# Substitutions in a minibinder against a GNAT acetyltransferase

The target is a GNAT family acetyltransferase from Thomasclavelia ramosa.

Target sequence: MEIKRVFERDEQLISSLVTVWESSIRATHDFFSETNIREIKKYVFQAIEEIPILVVAVDNKETLAFMGIAEDKLEMLFITAQRRGQGIGRNLLEIGINDYEITEVCVNEQNPQALAFYEYMGFTIYRRSELDEQGNPFPILFLHRQ

Starting binder sequence: MDDFINFIINIMLIQLMIWKAIVNALEKRFHRGGKKSKRRNRERSEAYKRLKKEFLRDILQFLRHFEFV

Computed backbone of the complex, before any changes:
């Protein structure tokens, strides 16, 4: 398995990462309509296109996972469903911490599975907001590492 | 249950569509002004960059709701 930063983001690469996102979401959230997934893909594509630092995990030319970083904050972390539970997310985030100086991540309070993962990775809560960044009543937990 | 969750997803998607419309409208204004001063073009470029960063931030917040690591 190779983990590398992507500097040139052609449409084929971005589309493969959107497929990674889609694989993850379909395996973990069964309430999405096909219309929802089709519309959300457009924004996933844009986020991958625009995120300042993009890191991918590849095995035998197959894209398995990706991580998006802005400044010192982890913004995206997605692993293809067939490869979850193999430590790929941990390996990616360890590289993000060690090589890309990630110290910050946000987690929705309603997502205790993600919170537990980031706490396992050494992050601790330091701030809570009652509203998310869109102004909706979904509290956000701000986590930092050392 | 699924109907309620889909309703919330659609509200969040409408918020993103409004953002996209604002950004597209600003892009069209840049294309209209081909002979404007260098200072004015820089100011519009910085405003556009700032709005695109805010749009990206809202996209990332939306995706965070459905994160599973």
């Amino acid at each position: 398995m190779e983990i590398k930063r992507v500097f040139e983001r052609d449409e084929q690469l971005i589309s493969s990462l959107v497929t990674v996102w889609e694989s993850s979401i379909r395996a973990t959230h069964d309430f999405f309509s096909e219309t929802n997934i089709r519309e959300i893909k457009k924004y996933v594509f844009q986020a991958i296109e625009e995120i300042p630092i993009l890191v991918v995990a590849v095995d035998n030319k197959e894209t398995l996972a990706f991580m998006g970083i802005a400044e010192d904050k982890l913004e995206m972390l997605f692993i293809t469903a067939q490869r979850r539970g193999q430590g790929i997310g941990r390996n990616l985030l360890e590289i993000g911490i060690n090589d890309y100086e990630i110290t910050e991540v946000c987690v929705n309070e309603q997502n205790p599975q993600a919170l537990a993962f980031y706490e396992y990775m050494g992050f601790t809560i330091y701030r809570r907001s009652e509203l998310d960044e869109q102004g909706n009543p979904f509290p956000i937990l701000f986590l930092h590492r050392q | 249950m699924d109907d309620f969750i889909n309703f919330i997803i659609n509200i969040m998607l409408i918020q993103l569509m409004i953002w996209k419309a604002i950004v597209n409208a600003l892009e069209k204004r840049f294309h209209r002004g081909g002979k404007k001063s260098k200072r004015r073009n820089r100011e519009r470029s910085e405003a556009y960059k700032r709005l695109k960063k805010e749009f990206l931030r809202d996209i990332l917040q939306f995706l965070r709701h459905f994160e599973f690591v």

All structures and binding outcomes here are computed predictions, and none has been measured experimentally.

1. What happens on changing the binder's glutamine 15 to methionine and arginine 64 to tyrosine? Prediction: The candidate scores below the starting design, which remains the reference, the best design so far. Met15 loses the hydrogen bonds to target Gln134 and Asn136. Tyr64 still touches target Cys106 but cannot replace the salt bridge to Glu75. Either polar loss could matter.

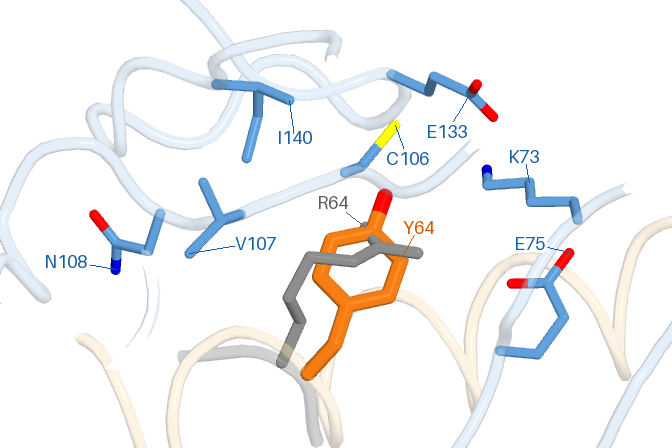
Arginine 64 to tyrosine near target Glu75 and Cys106, with the old side chain gray, the new one orange and target residues blue. In every panel, a dashed line is a polar contact in that particular model; the text follows the consensus of the predictions, so the two can differ.

2. How does phenylalanine 55 to histidine fare with glutamate 67 to alanine? Prediction: Computed binding is reduced. His55 keeps target Tyr43 but loses Gln46. Ala67 retains a backbone hydrogen bond to target Asn111 but gives up both packing and hydrogen bonding with Tyr118.

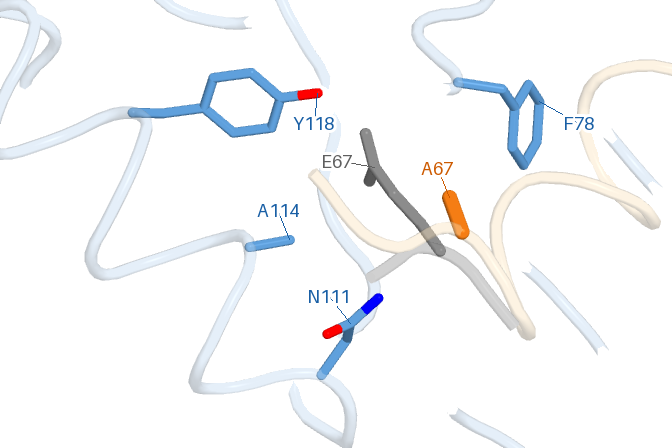
Glutamate 67 to alanine, beside target Asn111 and Tyr118.

3. What follows from aspartate 2 to leucine and leucine 13 to arginine? Prediction: This candidate scores below the reference. Position 2 only grazes target Phe31 either way. Leu13 lies against target Ile40 and Tyr43, whereas arginine merely brushes Glu39, suggesting a cost from lost hydrophobic packing.

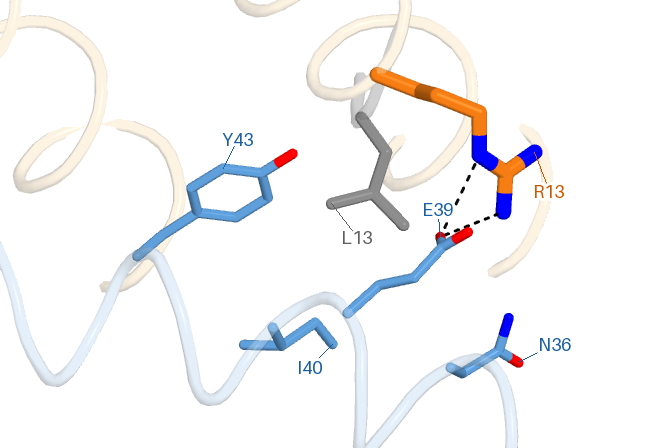
Leucine 13 to arginine, near target Glu39, Ile40 and Tyr43.

4. What about methionine 12 to glutamate with isoleucine 59 to lysine? Prediction: Modelled binding is greatly reduced, and the binder cannot be placed reliably. In the reference, Met12 meets target Phe138, and Ile59 meets target Tyr43 and Gln46. Burying charge at either site is probably costly.

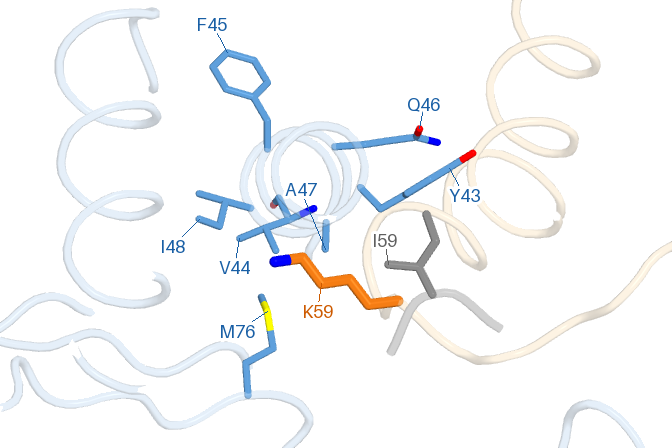
Isoleucine 59 to lysine, overlaid on the reference pose near target Tyr43 and Gln46.

5. How do aspartate 58 to threonine and glutamine 61 to aspartate fare? Prediction: The candidate scores above the reference and replaces it. Thr58 adds a hydrogen bond to target Gln134, while Asp61 loses one to target Asn108 and sits near the like-charged Glu133. Binder Phe4 and Phe7 gain packing against target Phe138, though binder Asn10 and Leu13 lose contacts. The gains may outweigh the losses, but neither substitution can be credited alone.

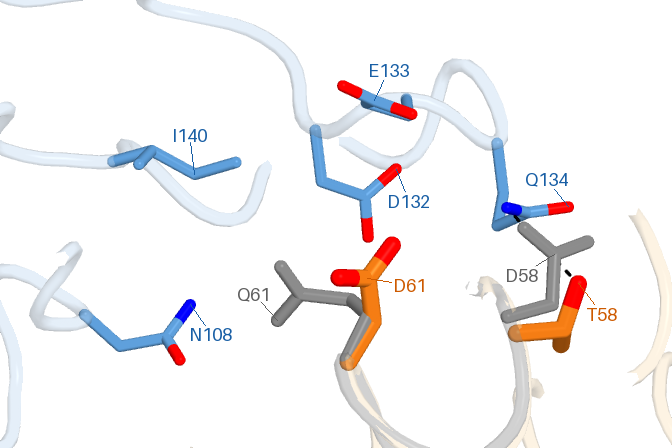
Aspartate 58 to threonine and glutamine 61 to aspartate, near target Glu133 and Gln134.

6. What comes of isoleucine 9 to valine and phenylalanine 66 to leucine? Prediction: Expected binding is reduced. Both smaller side chains keep target Phe32 but lose Phe31, and Leu66 trades target His29 for Ile40. This aromatic patch may need larger partners.

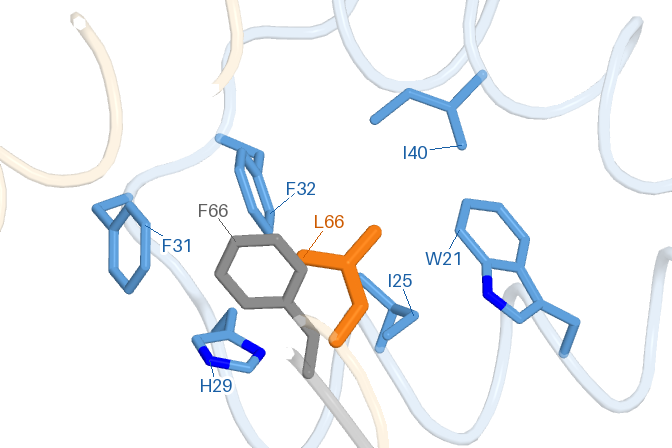
Phenylalanine 66 to leucine, among target His29, Phe31, Phe32 and Ile40.

7. What is the effect of leucine 56 to isoleucine and phenylalanine 68 to glycine? Prediction: The pair scores below the reference. Ile56 keeps target Glu50 but loses Ala47. Gly68 makes a backbone hydrogen bond to target Ser24, perhaps poor compensation for the ring's contacts with Thr28, Arg84 and Gln113.

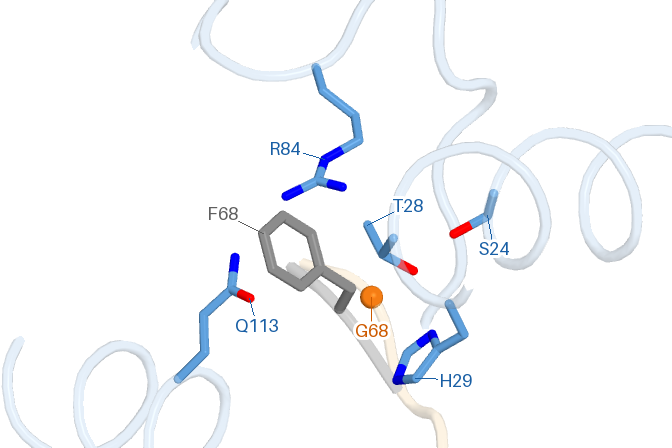
Phenylalanine 68 to glycine, near target Ser24, Thr28, Arg84 and Gln113.

8. What happens with isoleucine 8 to lysine and isoleucine 59 to glutamate? Prediction: The candidate scores far below the reference, with no dependable bound arrangement. Reference Ile8 rests against target Gln110 and Phe138, and Ile59 against target Tyr43 and Gln46. Both charges at 59 now accompany large losses, suggesting a need for a nonpolar residue, although neither is tested alone.

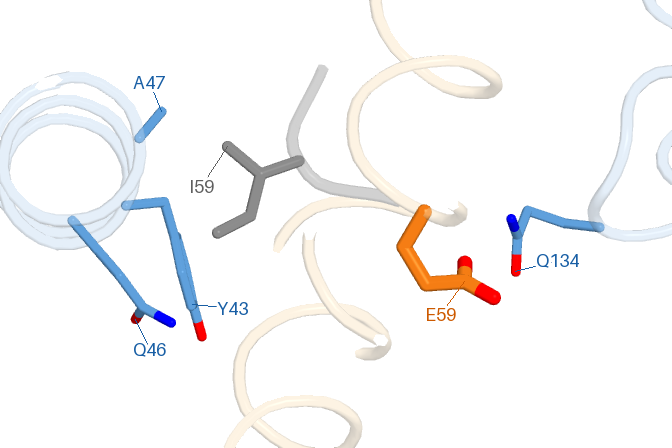
Isoleucine 59 to glutamate, overlaid on the reference pose near target Tyr43 and Gln46.

9. How does asparagine 6 to leucine fare with leucine 51 to alanine? Prediction: Computed binding is improved, and this becomes the reference. Neither original residue touches the target steadily, and afterwards only Leu6 grazes target Phe31. Binder Leu13 regains target Ile40, and the hydrogen bond to target Gln134 passes from binder Thr58 to Asp61. These small changes do not clearly explain the gain.

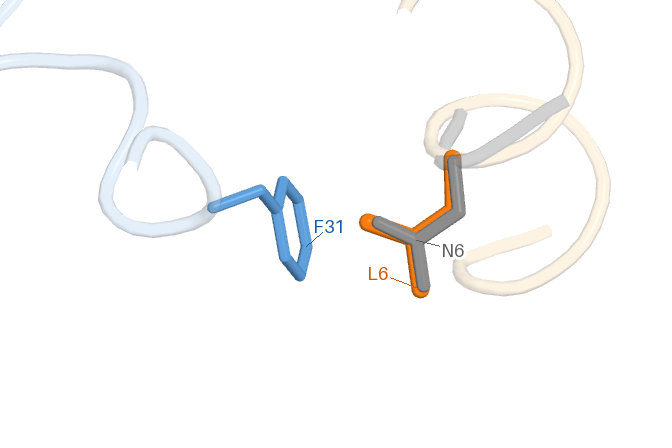
Asparagine 6 to leucine, beside target Phe31.

10. What follows from phenylalanine 66 to leucine and phenylalanine 68 to proline? Prediction: Modelled binding is greatly reduced. Leu66 again trades target His29 for Ile40. Pro68 keeps target Thr28 but exchanges Arg84 and Gln113 for Phe78. Binder Phe4, Phe7 and Ile8 also lose contacts, so the disturbance appears to reach the first helix.

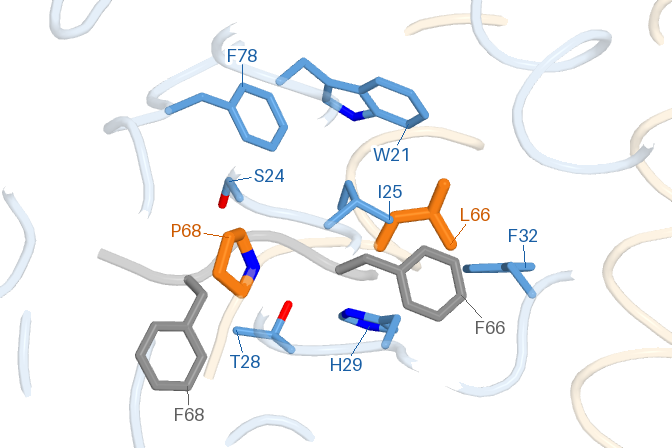
Phenylalanine 66 to leucine and phenylalanine 68 to proline, near target Thr28, His29, Phe32 and Phe78.

11. What about lysine 20 to glutamine with phenylalanine 68 to proline? Prediction: Expected binding is essentially unchanged, and the reference stays. Gln20 removes a positive charge near target Lys42 and hydrogen bonds to Gln46, while Pro68 again meets target Thr28 and Phe78. Either proline is tolerated when binder Phe66 remains, or glutamine offsets its cost.

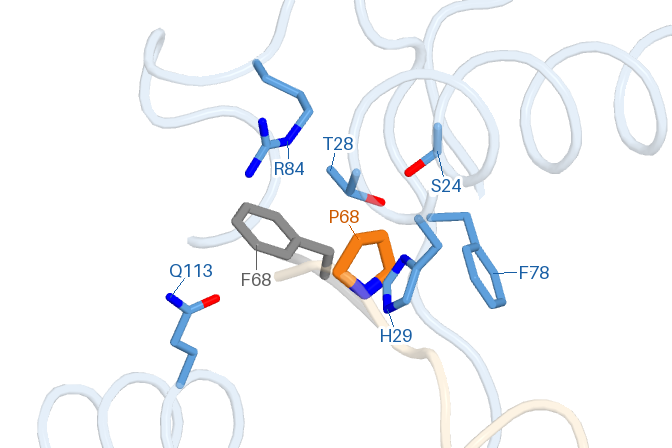
Phenylalanine 68 to proline, near target Thr28, Phe78, Arg84 and Gln113.

12. How do aspartate 2 to glutamate and lysine 52 to arginine fare? Prediction: They score about level with the reference and are not kept. Both preserve charge. Position 2 still has no stable target contact, and Arg52 maintains the salt bridge to target Glu50.

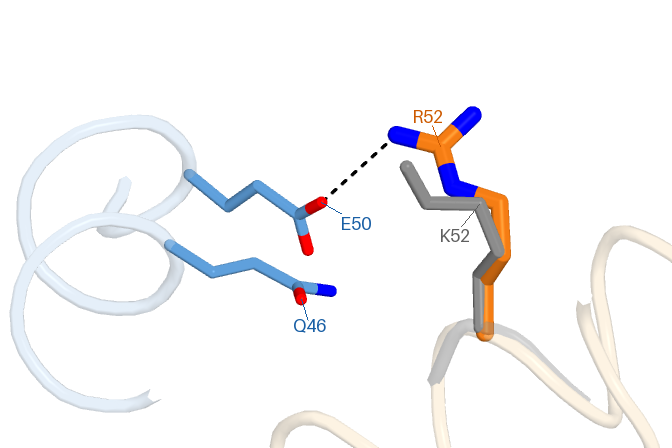
Lysine 52 to arginine, beside target Gln46 and Glu50.

13. What comes of phenylalanine 7 to glutamine and arginine 64 to leucine? Prediction: Computed binding is reduced. Gln7 loses the aromatic contact with target Phe138. Leu64 keeps target Cys106 and Val107 and adds Ile140, but its side chain cannot hydrogen bond to Asn108. The added packing apparently does not cover these losses.

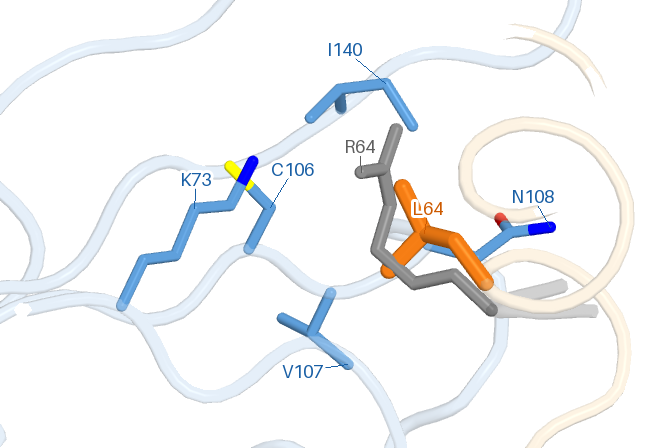
Arginine 64 to leucine, near target Cys106, Val107, Asn108 and Ile140.

14. What is the effect of isoleucine 11 to lysine and phenylalanine 66 to leucine? Prediction: The candidate scores below the reference. Lys11 turns a glancing contact with target Asn136 into a hydrogen bond, but Leu66 loses target Ile25 and His29 while gaining Ile40. Every candidate with Leu66 has scored lower, which suggests that the ring matters.

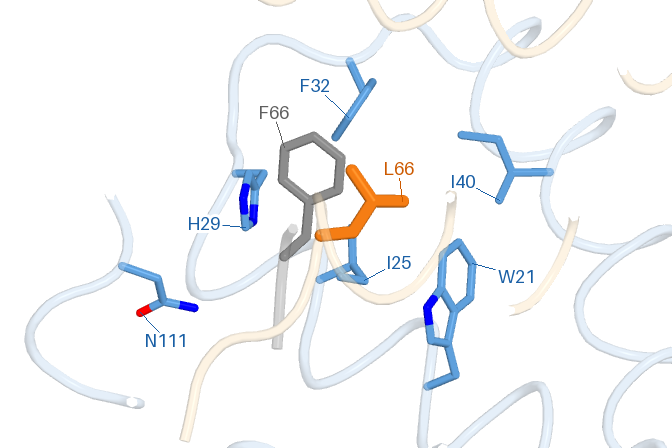
Phenylalanine 66 to leucine, among target Ile25, His29, Phe32 and Ile40.

15. What happens with phenylalanine 4 to alanine and leucine 63 to aspartate? Prediction: Modelled binding is greatly reduced, leaving the binder's placement uncertain. Ala4 lacks the ring that meets target Gln110 and Phe138, and Asp63 puts charge where leucine touches the nonpolar target Val44. Either could be responsible.

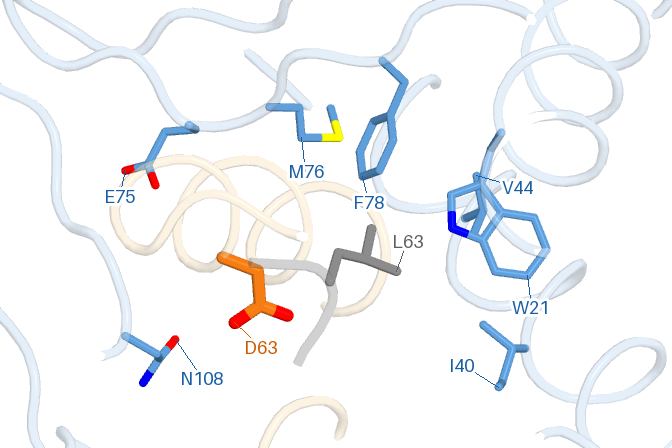
Leucine 63 to aspartate, overlaid on the reference pose near target Trp21, Val44 and Met76.

16. How does leucine 56 to glutamate fare with phenylalanine 66 to tyrosine? Prediction: The pair scores far below the reference, and the binder shifts on the target. Glu56 loses target Ala47 and brings like charge against Glu50. Tyr66 keeps target His29 and Phe32 but trades Ile25 for Phe31. Repulsion, the added hydroxyl or both may drive the shift.

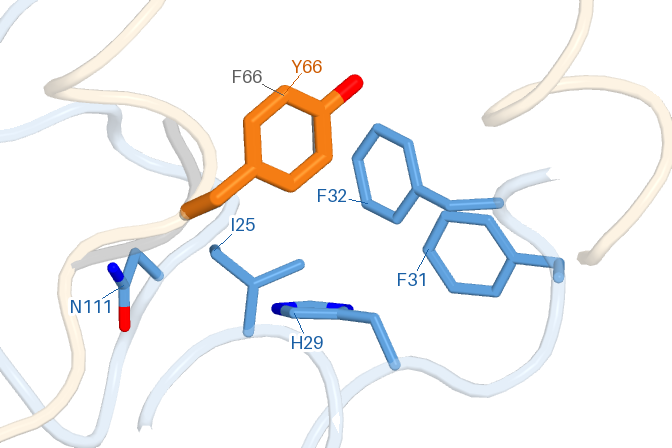
Phenylalanine 66 to tyrosine, among target Ile25, His29, Phe31 and Phe32.

17. What follows from isoleucine 11 to lysine and lysine 20 to glutamine? Prediction: Expected binding is about unchanged, so the reference stays. Lys11 rests against target Asn136 and Phe138, where isoleucine only grazes Asn136. Gln20 again replaces a like-charge approach to target Lys42 with a hydrogen bond to Gln46. These favorable-looking contacts bring no clear gain.

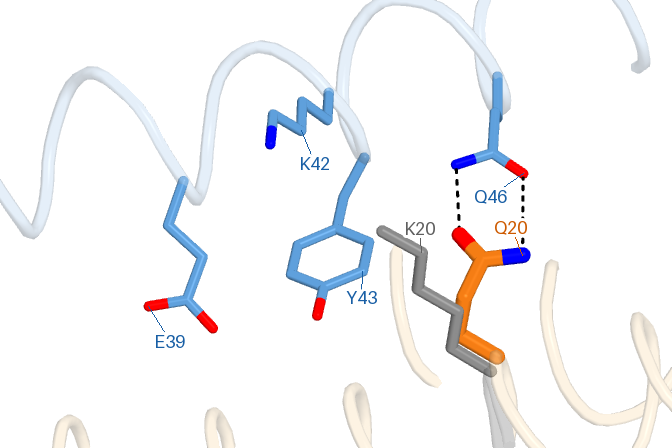
Lysine 20 to glutamine, near target Lys42 and Gln46.

The best design is candidate 9, whose predicted binding is greatly improved over the start. It carries asparagine 6 to leucine, leucine 51 to alanine, aspartate 58 to threonine and glutamine 61 to aspartate.

Final binder sequence: MDDFILFIINIMLIQLMIWKAIVNALEKRFHRGGKKSKRRNRERSEAYKRAKKEFLRTILDFLRHFEFV

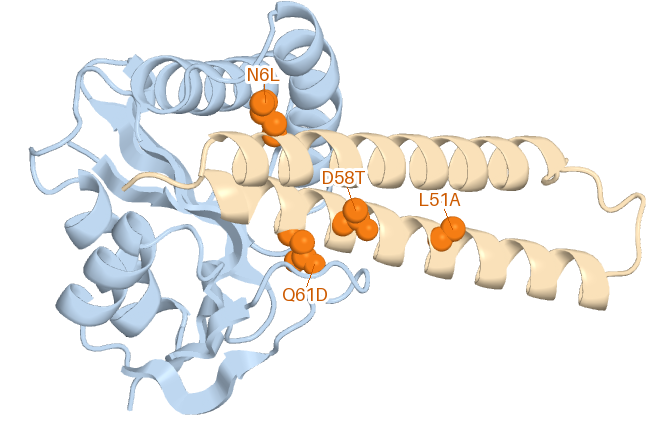
The final complex, with the target pale blue, the binder pale orange and side chains that differ from the start as orange spheres.

The predictions favor a broad hydrophobic face spanning both binder helices, though paired substitutions leave each position's role an inference. On the first helix, Phe4, Phe7, Ile8 and Met12 gather around target Phe138, Ile9 covers target Phe31 and Phe32, and Leu13 meets target Ile40. On the second, nonpolar Leu56, Ile59 and Leu63 suit the target helix bearing Tyr43, Val44 and Ala47. Phenylalanine is preferred at 66, against target Ile25, His29 and Phe32.

Around that face, the predictions favor keeping the binder's polar Gln15, Arg64 and Glu67, along with Thr58 and Asp61 beside target Gln134, and the Leu6 and Ala51 pair. Lysine or arginine at 52 can partner target Glu50, and binder positions 2, 11 and 20 appear more permissive. The predictions argue against charge on the hydrophobic face, especially at 59 and 63, an acid at 56, leucine or tyrosine at 66, and stripping the side chain from 68.